Designing a nanobody against a DUF2007 domain-containing protein from Sphingobacterium

The site on this Sphingobacterium DUF2007 domain-containing protein posed a mixed chemical problem. Its strands and helix placed hydrophobic side chains among charged and polar groups, so a binder had to cover the former without stripping water from the latter and leaving them unpaired. All structures and outcomes here were computed, not measured.

Target sequence: MEKGWVKVATYTNELTSEMMKLLLEEQGIPAVLLNKQDSSLKFGRIELFVPEEDVVTAMNYINAENSDQIDED

Starting nanobody: QLQLVESGGGLVQPGGSLRLSCEASGFPADEYDDAWYRQAPGKQRELVAFIIRKTKLLYADSVKGRFTISRDNAKNTVYLQMNSLRPEDTAIYYCAKINLDAVVLGPDYWGKGTPVTVSS

Here is the predicted structure of the unmutated complex.
Amino acid sequence: MEKGWVKVATYTNELTSEMMKLLLEEQGIPAVLLNKQDSSLKFGRIELFVPEEDVVTAMNYINAENSDQIDED
Amino acid sequence: QLQLVESGGGLVQPGGSLRLSCEASGFPADEYDDAWYRQAPGKQRELVAFIIRKTKLLYADSVKGRFTISRDNAKNTVYLQMNSLRPEDTAIYYCAKINLDAVVLGPDYWGKGTPVTVSS
Repeated sequence: MEKGWVKVATYTNELTSEMMKLLLEEQGIPAVLLNKQDSSLKFGRIELFVPEEDVVTAMNYINAENSDQIDED
Repeated sequence: QLQLVESGGGLVQPGGSLRLSCEASGFPADEYDDAWYRQAPGKQRELVAFIIRKTKLLYADSVKGRFTISRDNAKNTVYLQMNSLRPEDTAIYYCAKINLDAVVLGPDYWGKGTPVTVSS
């Protein structure tokens, strides 16, 4: 039976998406990147998917990584 | 005006139960998914329960089997039933609205939080 995959983030930067995928995989979370092209803009949108059962853990890692970028001082 | 108001927190002994409520006002019905987060002293806020697409219930491993998220659409209210509470569940609990169409998945709105203390 196939597991559901859930989009947990969208990126426009390929390097950033690859780094997040690697971080999730280091935590034992399977992660898949899907590069979708927006036909009106010709830019790829890179969507990061994880299995349904890993969504909460993955979102917590992604949120923690983003909060490091919002440091004051 | 968009508001989230949590209630139901308090002091409880280990093994006890609490039911948290979150009343929402002003939110469009189908643009946001519901979640509960918590923040323990000295830790980052963490997602503990999530209703994705109004139908799928997801939980952090640390609370699976003990916490249940639910929603009453008529009252625009989200609940967190917490059973078999442990001291490590001590935290401020926040309800949140998550916009899954956003570029960065995460809560757009937070409540003020309701404190839960689990201690002997």

Numbering runs sequentially along each chain, without an antibody scheme. Initially, binder Leu47, Phe50 and Leu58 lay against a helical patch formed by target Val55, Val56 and Met59, while CDR3 reached target Val8 and Thr10. Each round mutated the best design so far, called the template.

Round 1 put leucine in place of Lys56 in CDR2 and tyrosine in place of Val104 in CDR3. Predicted binding improved. Leu56 gave up a salt bridge to target Glu52 but stayed against it. Where valine had only grazed target Asn66, Tyr104 contacted target Ala9, Met59 and Ile62 and hydrogen-bonded to Asn63, its backbone bonding to Thr10 and Asn66. The ring probably covered more hydrophobic surface, though neither mutation was tested alone. Both entered the template.

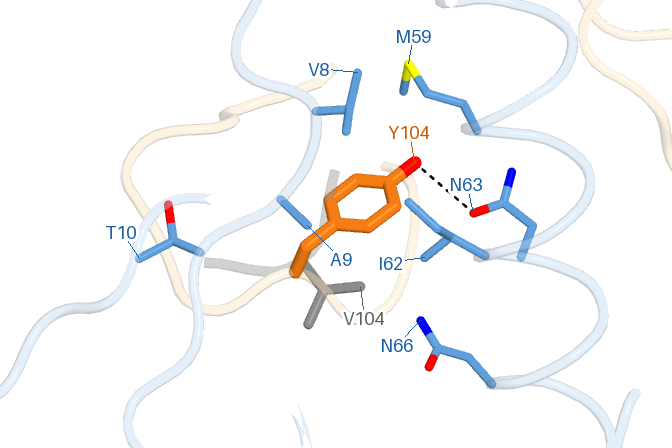
Tyrosine in place of Val104 near target Ala9, Met59, Ile62 and Asn63, with the old side chain gray, the new one orange and target residues blue. The close-ups each come from a single predicted structure, whose polar contacts are dashed; some don't hold up in repeat predictions, and the text doesn't count them.

Round 2 placed proline, tyrosine and isoleucine in place of CDR3 residues Gly106, Pro107 and Asp108, respectively. As a result, predicted affinity rose greatly. This stretch had scarcely met the target. Now Tyr107 lay against target Met59 and Ile62 and hydrogen-bonded to the Val8 backbone, Ile108 met target Asn63, and Pro106 had no lasting contact. Binder Leu100 also gained a backbone pairing with target Thr10, suggesting a better-seated loop. All three mutations were carried forward.

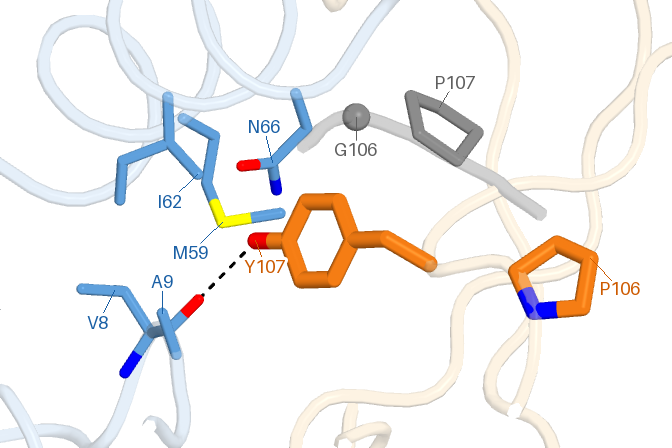
Tyrosine in place of Pro107 and proline in place of Gly106 near target Val8, Met59 and Ile62, with the old binder overlaid on the new pose.

Round 3 tried leucine in place of Arg53 in CDR2 and tyrosine in place of Asp101 in CDR3. What this did was sharply reduce predicted binding. Arg53 had sat near the like-charged target Lys7, while Asp101 had formed a salt bridge with that lysine. The variant could not be placed reliably, so loss of the bridge was only a plausible cause.

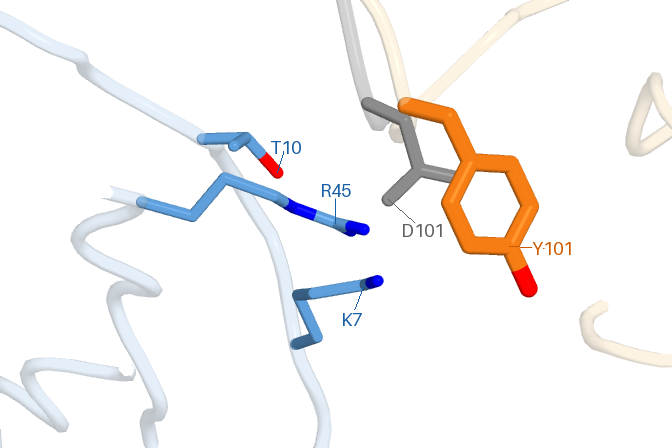
Tyrosine in place of Asp101, with target Lys7, Thr10 and Arg45.

Round 4, glutamate in place of Tyr59 in CDR2, gave a predicted worse binder. Both side chains only brushed target Val56. Binder Leu100 lost its backbone pairing with target Thr10, but the local contacts offered no explanation.

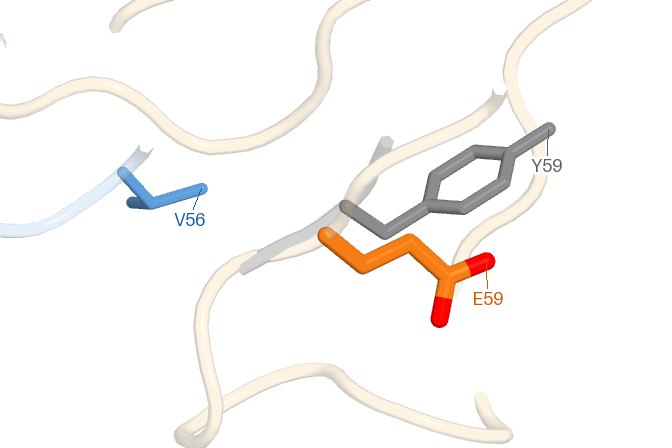
Glutamate in place of Tyr59, with target Val56.

In round 5, with methionine in place of Leu58 in CDR2 and glutamine in place of Val103 in CDR3, the complex was expected to form far less readily. Met58 kept leucine's contacts with target Glu52 and Val55. Gln103 lost valine's hold on target Thr10, Tyr11 and Thr12, and binder Tyr107 let go of target Val8 and Ile62. The polar glutamine seemed the likelier cause, but was not isolated.

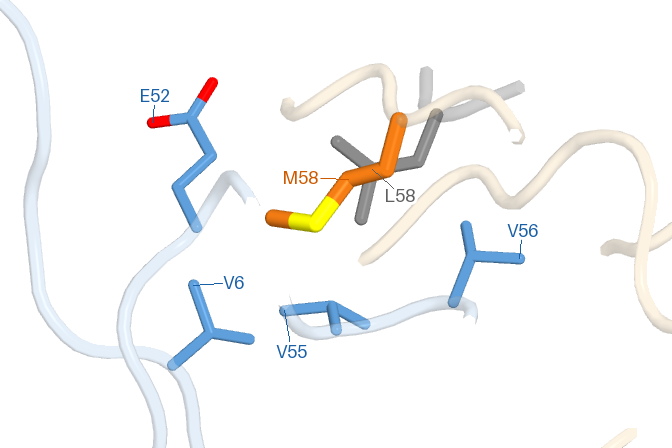
Methionine in place of Leu58, with target Val6, Glu52, Val55 and Val56.

The round 6 variant carried methionine in place of Leu58, leucine in place of Asp101 and threonine in place of Ala102; computed affinity fell far below the template's. No dependable pose emerged. Ala102 had hardly reached target Thr10, whereas replacing Asp101 removed the charge facing target Lys7, which may have mattered more.

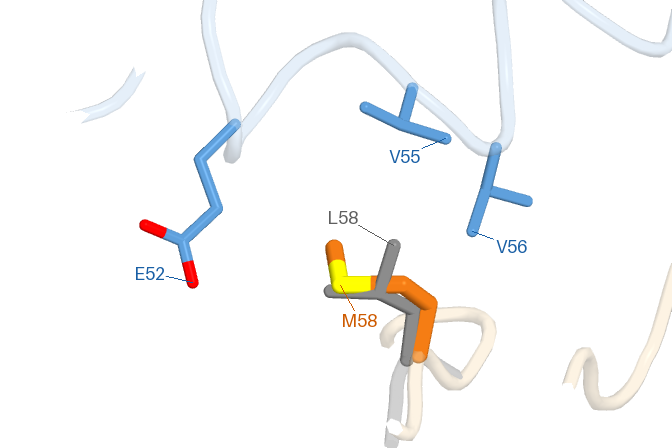
Methionine in place of Leu58, with target Glu52, Val55 and Val56.

Round 7 put leucine in place of Tyr107. Predicted binding was severely impaired. Leucine kept neither the packing against target Met59 and Ile62 nor the hydrogen bond to the Val8 backbone, and other CDR3 contacts with target Thr10 and Arg45 lapsed. Hydrophobicity alone apparently could not replace the ring's reach and its hydroxyl.

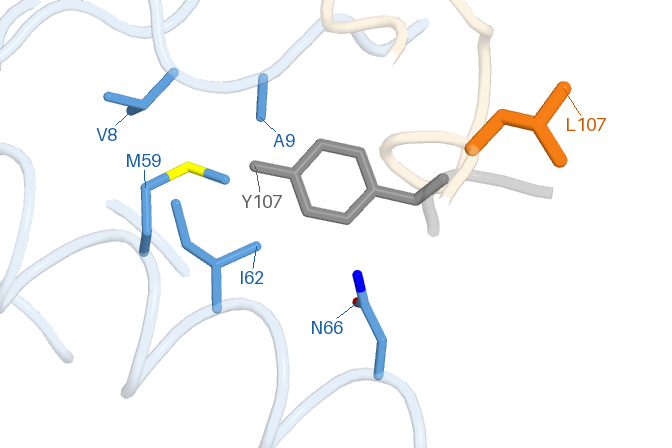
Leucine in place of Tyr107, with target Val8, Met59 and Ile62.

Round 8 introduced tryptophan in place of Tyr59 and alanine in place of Leu100, and much predicted affinity was lost as a result. Trp59 remained at the fringe of target Val56. Ala100 kept the contact with target Val8 and the backbone bonds to Thr10, and also touched Lys7. The contacts did not explain so large a drop, although alanine buries less surface than leucine.

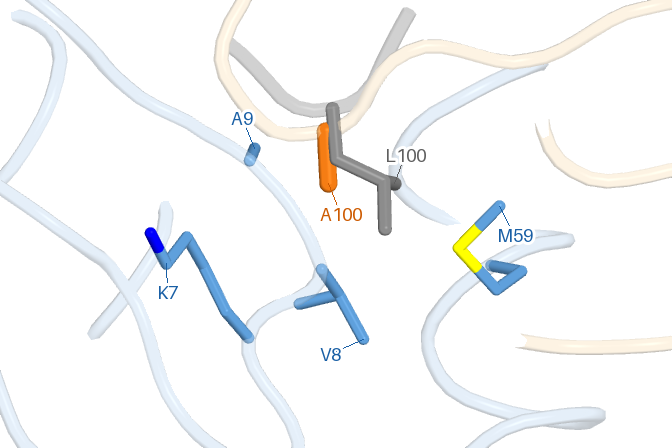
Alanine in place of Leu100, with target Lys7, Val8 and Met59.

Round 9 tested tyrosine in place of Arg53. Its effect was to reduce modelled binding. The mutation removed a positive charge near target Lys7 and added a hydrogen bond to that residue's backbone. Both changes looked helpful, leaving the result unexplained.

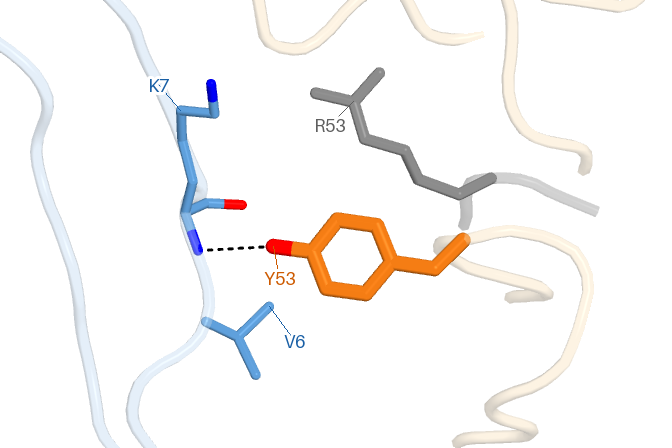
Tyrosine in place of Arg53, with target Val6 and Lys7.

Round 10, serine in place of Asp101, was predicted to give a far worse binder. Serine kept the backbone hydrogen bond to target Arg45 but offered Lys7 only a neutral hydrogen bond instead of a salt bridge. Binder Tyr107 also lost contact with target Val8 and Ile62. This single mutation suggested that the negative charge itself mattered.

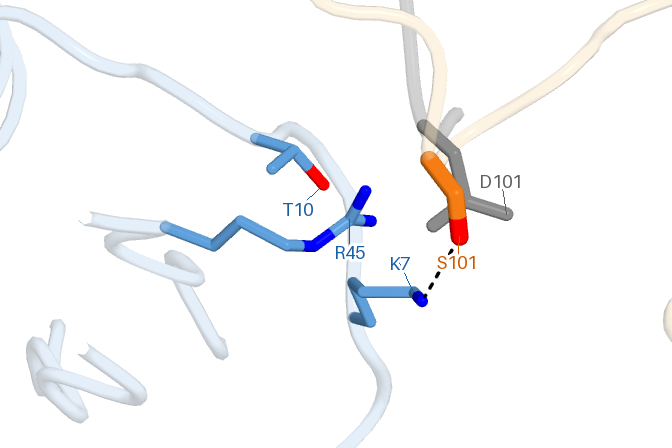
Serine in place of Asp101, with target Lys7, Thr10 and Arg45.

In round 11, given glutamine in place of Tyr107 and alanine in place of Ile108, the complex was expected to form much less readily. Neither new residue held the target, where the old pair had covered target Val8, Met59, Ile62 and Asn63. A regained hydrogen bond from binder Tyr37 to target Asn63 evidently did not compensate.

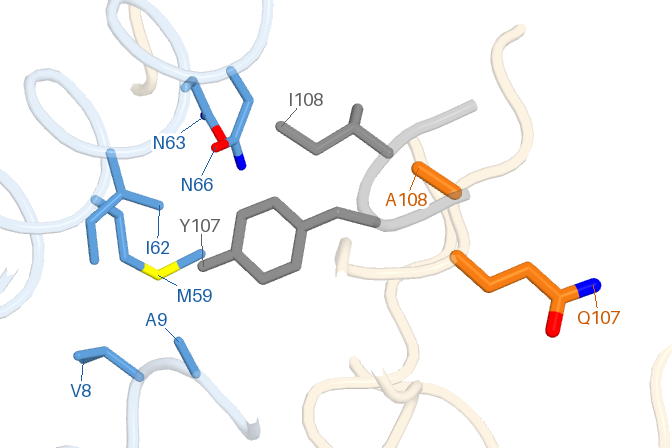
Glutamine in place of Tyr107 and alanine in place of Ile108, with target Met59, Ile62 and Asn63.

The round 12 variant had glutamine in place of Leu100; predicted affinity decreased greatly relative to the template. Contact with target Val8 and the backbone bonds to Thr10 survived, while binder Val103 lost target Tyr11. A polar amide may have been costly to bury beside the target's valine.

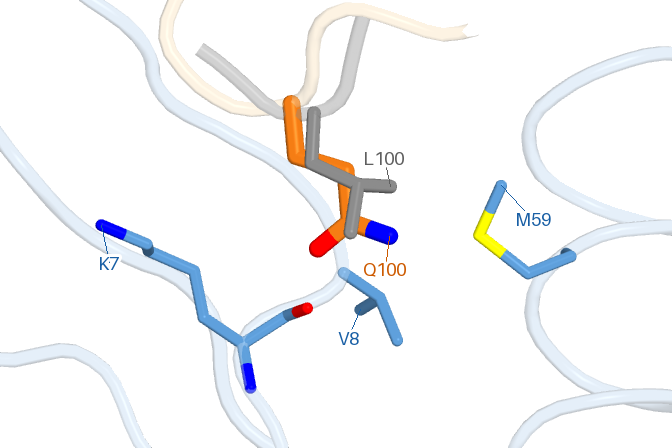
Glutamine in place of Leu100, with target Lys7, Val8 and Met59.

Round 13 put glycine in place of Leu105 in CDR3. Modelled binding improved. Leucine had no stable contact in this template, whereas Gly105 paired backbone to backbone with target Thr10, as binder Leu100 had done until then. Binder Val103 exchanged packing against target Thr10 and Tyr11 for a backbone pairing with Thr12, and binder Pro106 settled onto target Ala9 and Met59. Glycine's conformational freedom probably let the loop realign along the strand. This became the template.

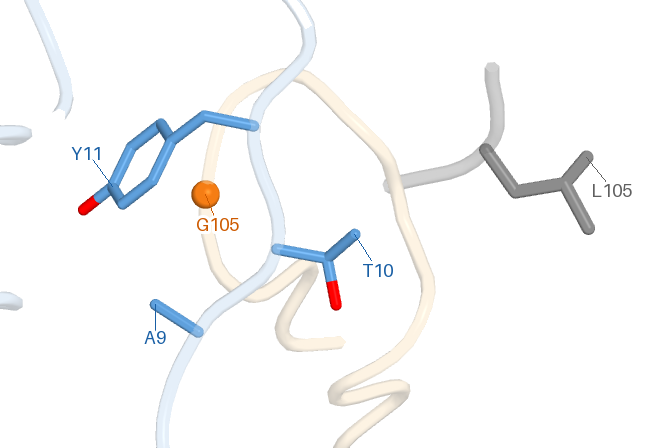
Glycine in place of Leu105 near target Ala9, Thr10 and Tyr11, with the old binder overlaid on the new pose.

Round 14 brought tyrosine in place of both Leu58 and Ala102, and threonine in place of Pro106. Predicted affinity was lost as a result. The tyrosines merely reproduced the earlier contacts. Thr106 traded proline's packing against target Ala9, Met59 and Ile62 for a hydrogen bond to the Val8 backbone, possibly a poor exchange, though its share could not be separated.

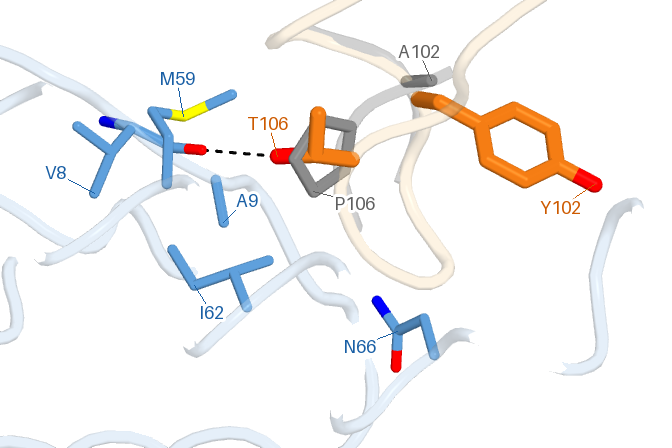
Threonine in place of Pro106 and tyrosine in place of Ala102, with target Val8, Ala9, Met59 and Ile62.

Round 15 tried leucine in place of Ile98 in CDR3. What it did was weaken predicted binding. Isoleucine had rested against target Met59, which leucine only skimmed. Since the two are isomers, the position of the branch probably determined the fit.

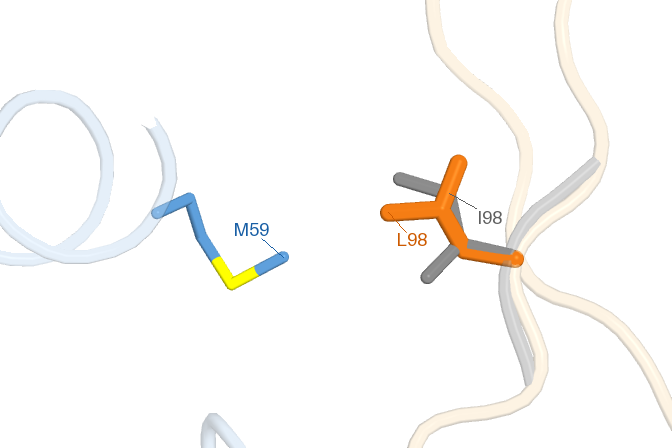
Leucine in place of Ile98, with target Met59.

Round 16, histidine in place of Leu56 with serine in place of Asp101, yielded a far worse binder by prediction. His56 stayed against target Glu52 and added a hydrogen bond to it. Asp101 had by now formed salt bridges with target Lys7 and Arg45, and serine managed only a hydrogen bond to Lys7, echoing round 10.

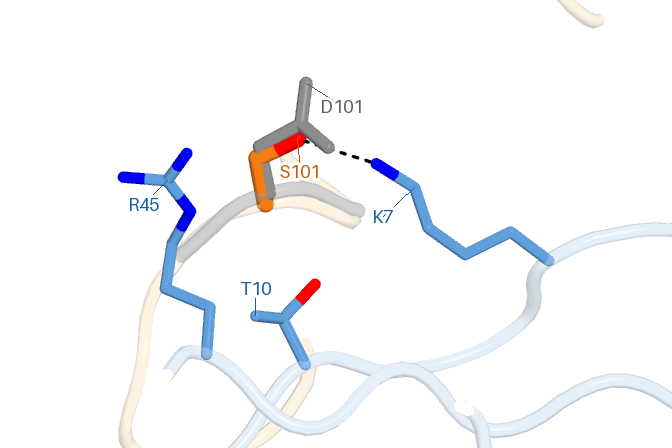
Serine in place of Asp101, with target Lys7, Thr10 and Arg45.

In round 17, with tyrosine in place of Asp101 and leucine in place of Pro106, the complex was expected to form far less readily. The mutations removed the partner of target Lys7 and Arg45 and the ring lying on target Ala9, Met59 and Ile62. The resulting pose was too uncertain to interpret.

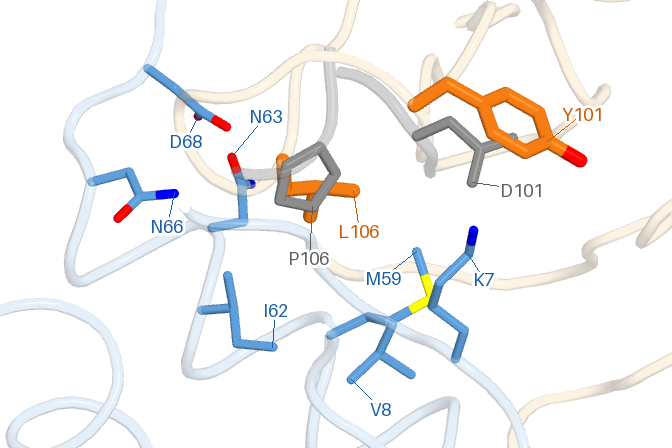
Leucine in place of Pro106 and tyrosine in place of Asp101, with target Lys7, Met59 and Ile62.

The round 18 variant carried aspartate in place of Pro106; computed affinity fell relative to the template. Aspartate abandoned target Ala9, Met59 and Ile62, and binder Val103 and Gly105 lost their backbone pairings. As with threonine earlier, a polar replacement seemed ill suited to this hydrophobic patch.

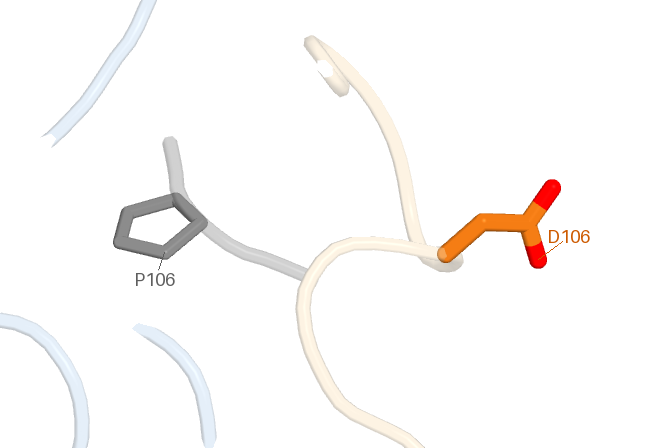
Aspartate in place of Pro106, with the old binder overlaid on the new pose.

Round 19 put asparagine in place of Leu56 and methionine in place of Gly105. Predicted binding was badly impaired. Asn56 lost contact with target Glu52. Met105 reached target Asn66, but the backbone pairings with target Thr10 and Thr12 disappeared. A side chain at 105 may have undone the loop's alignment, though either mutation could have contributed.

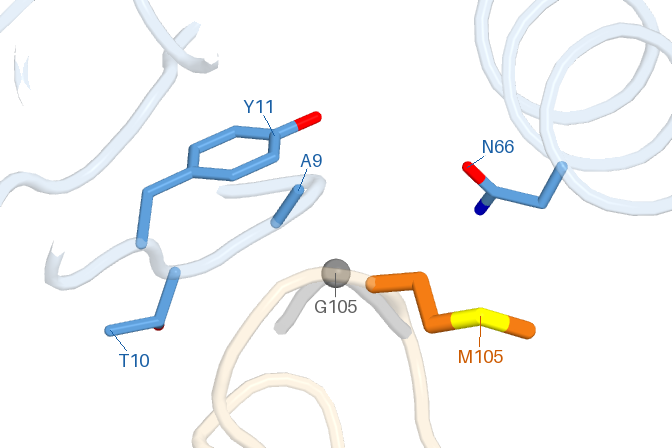
Methionine in place of Gly105, with target Ala9, Thr10, Tyr11 and Asn66.

The best design was the round 13 template, carrying Leu56, Tyr104, Gly105, Pro106, Tyr107 and Ile108. It was predicted to bind far better than the starting nanobody, with a confidently modelled interface.

Final sequence: QLQLVESGGGLVQPGGSLRLSCEASGFPADEYDDAWYRQAPGKQRELVAFIIRKTLLLYADSVKGRFTISRDNAKNTVYLQMNSLRPEDTAIYYCAKINLDAVYGPYIYWGKGTPVTVSS

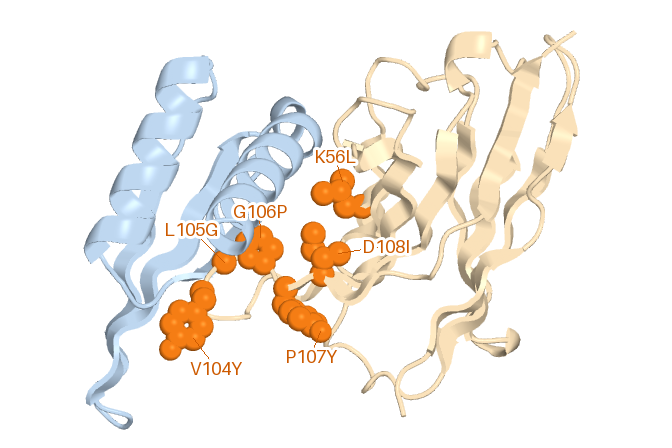
The whole final complex, with the target pale blue, the binder pale orange and side chains that differ from the start as orange spheres.

Overall, the predictions favored hydrophobic cover over target Val8, Ala9, Val55, Val56, Met59 and Ile62, supplied by binder Leu47, Phe50, Leu58, the beta-branched Ile98, Leu100 and Pro106. They favored aspartate at binder position 101, facing target Lys7 and Arg45, and backbone pairing from binder Val103 and Gly105 to target Thr12 and Thr10. Tyrosine at 107 mattered before glycine arrived at 105, but neither it, Tyr104 nor Ile108 was among the final steady contacts.

The predictions argued against removing the charge at 101, placing polar residues at 100 or 106, and probably restoring bulk at 105. An added hydrogen bond was no assurance of better predicted binding, and even the peripheral binder residues Arg53 and Tyr59 fared better than the replacements tried.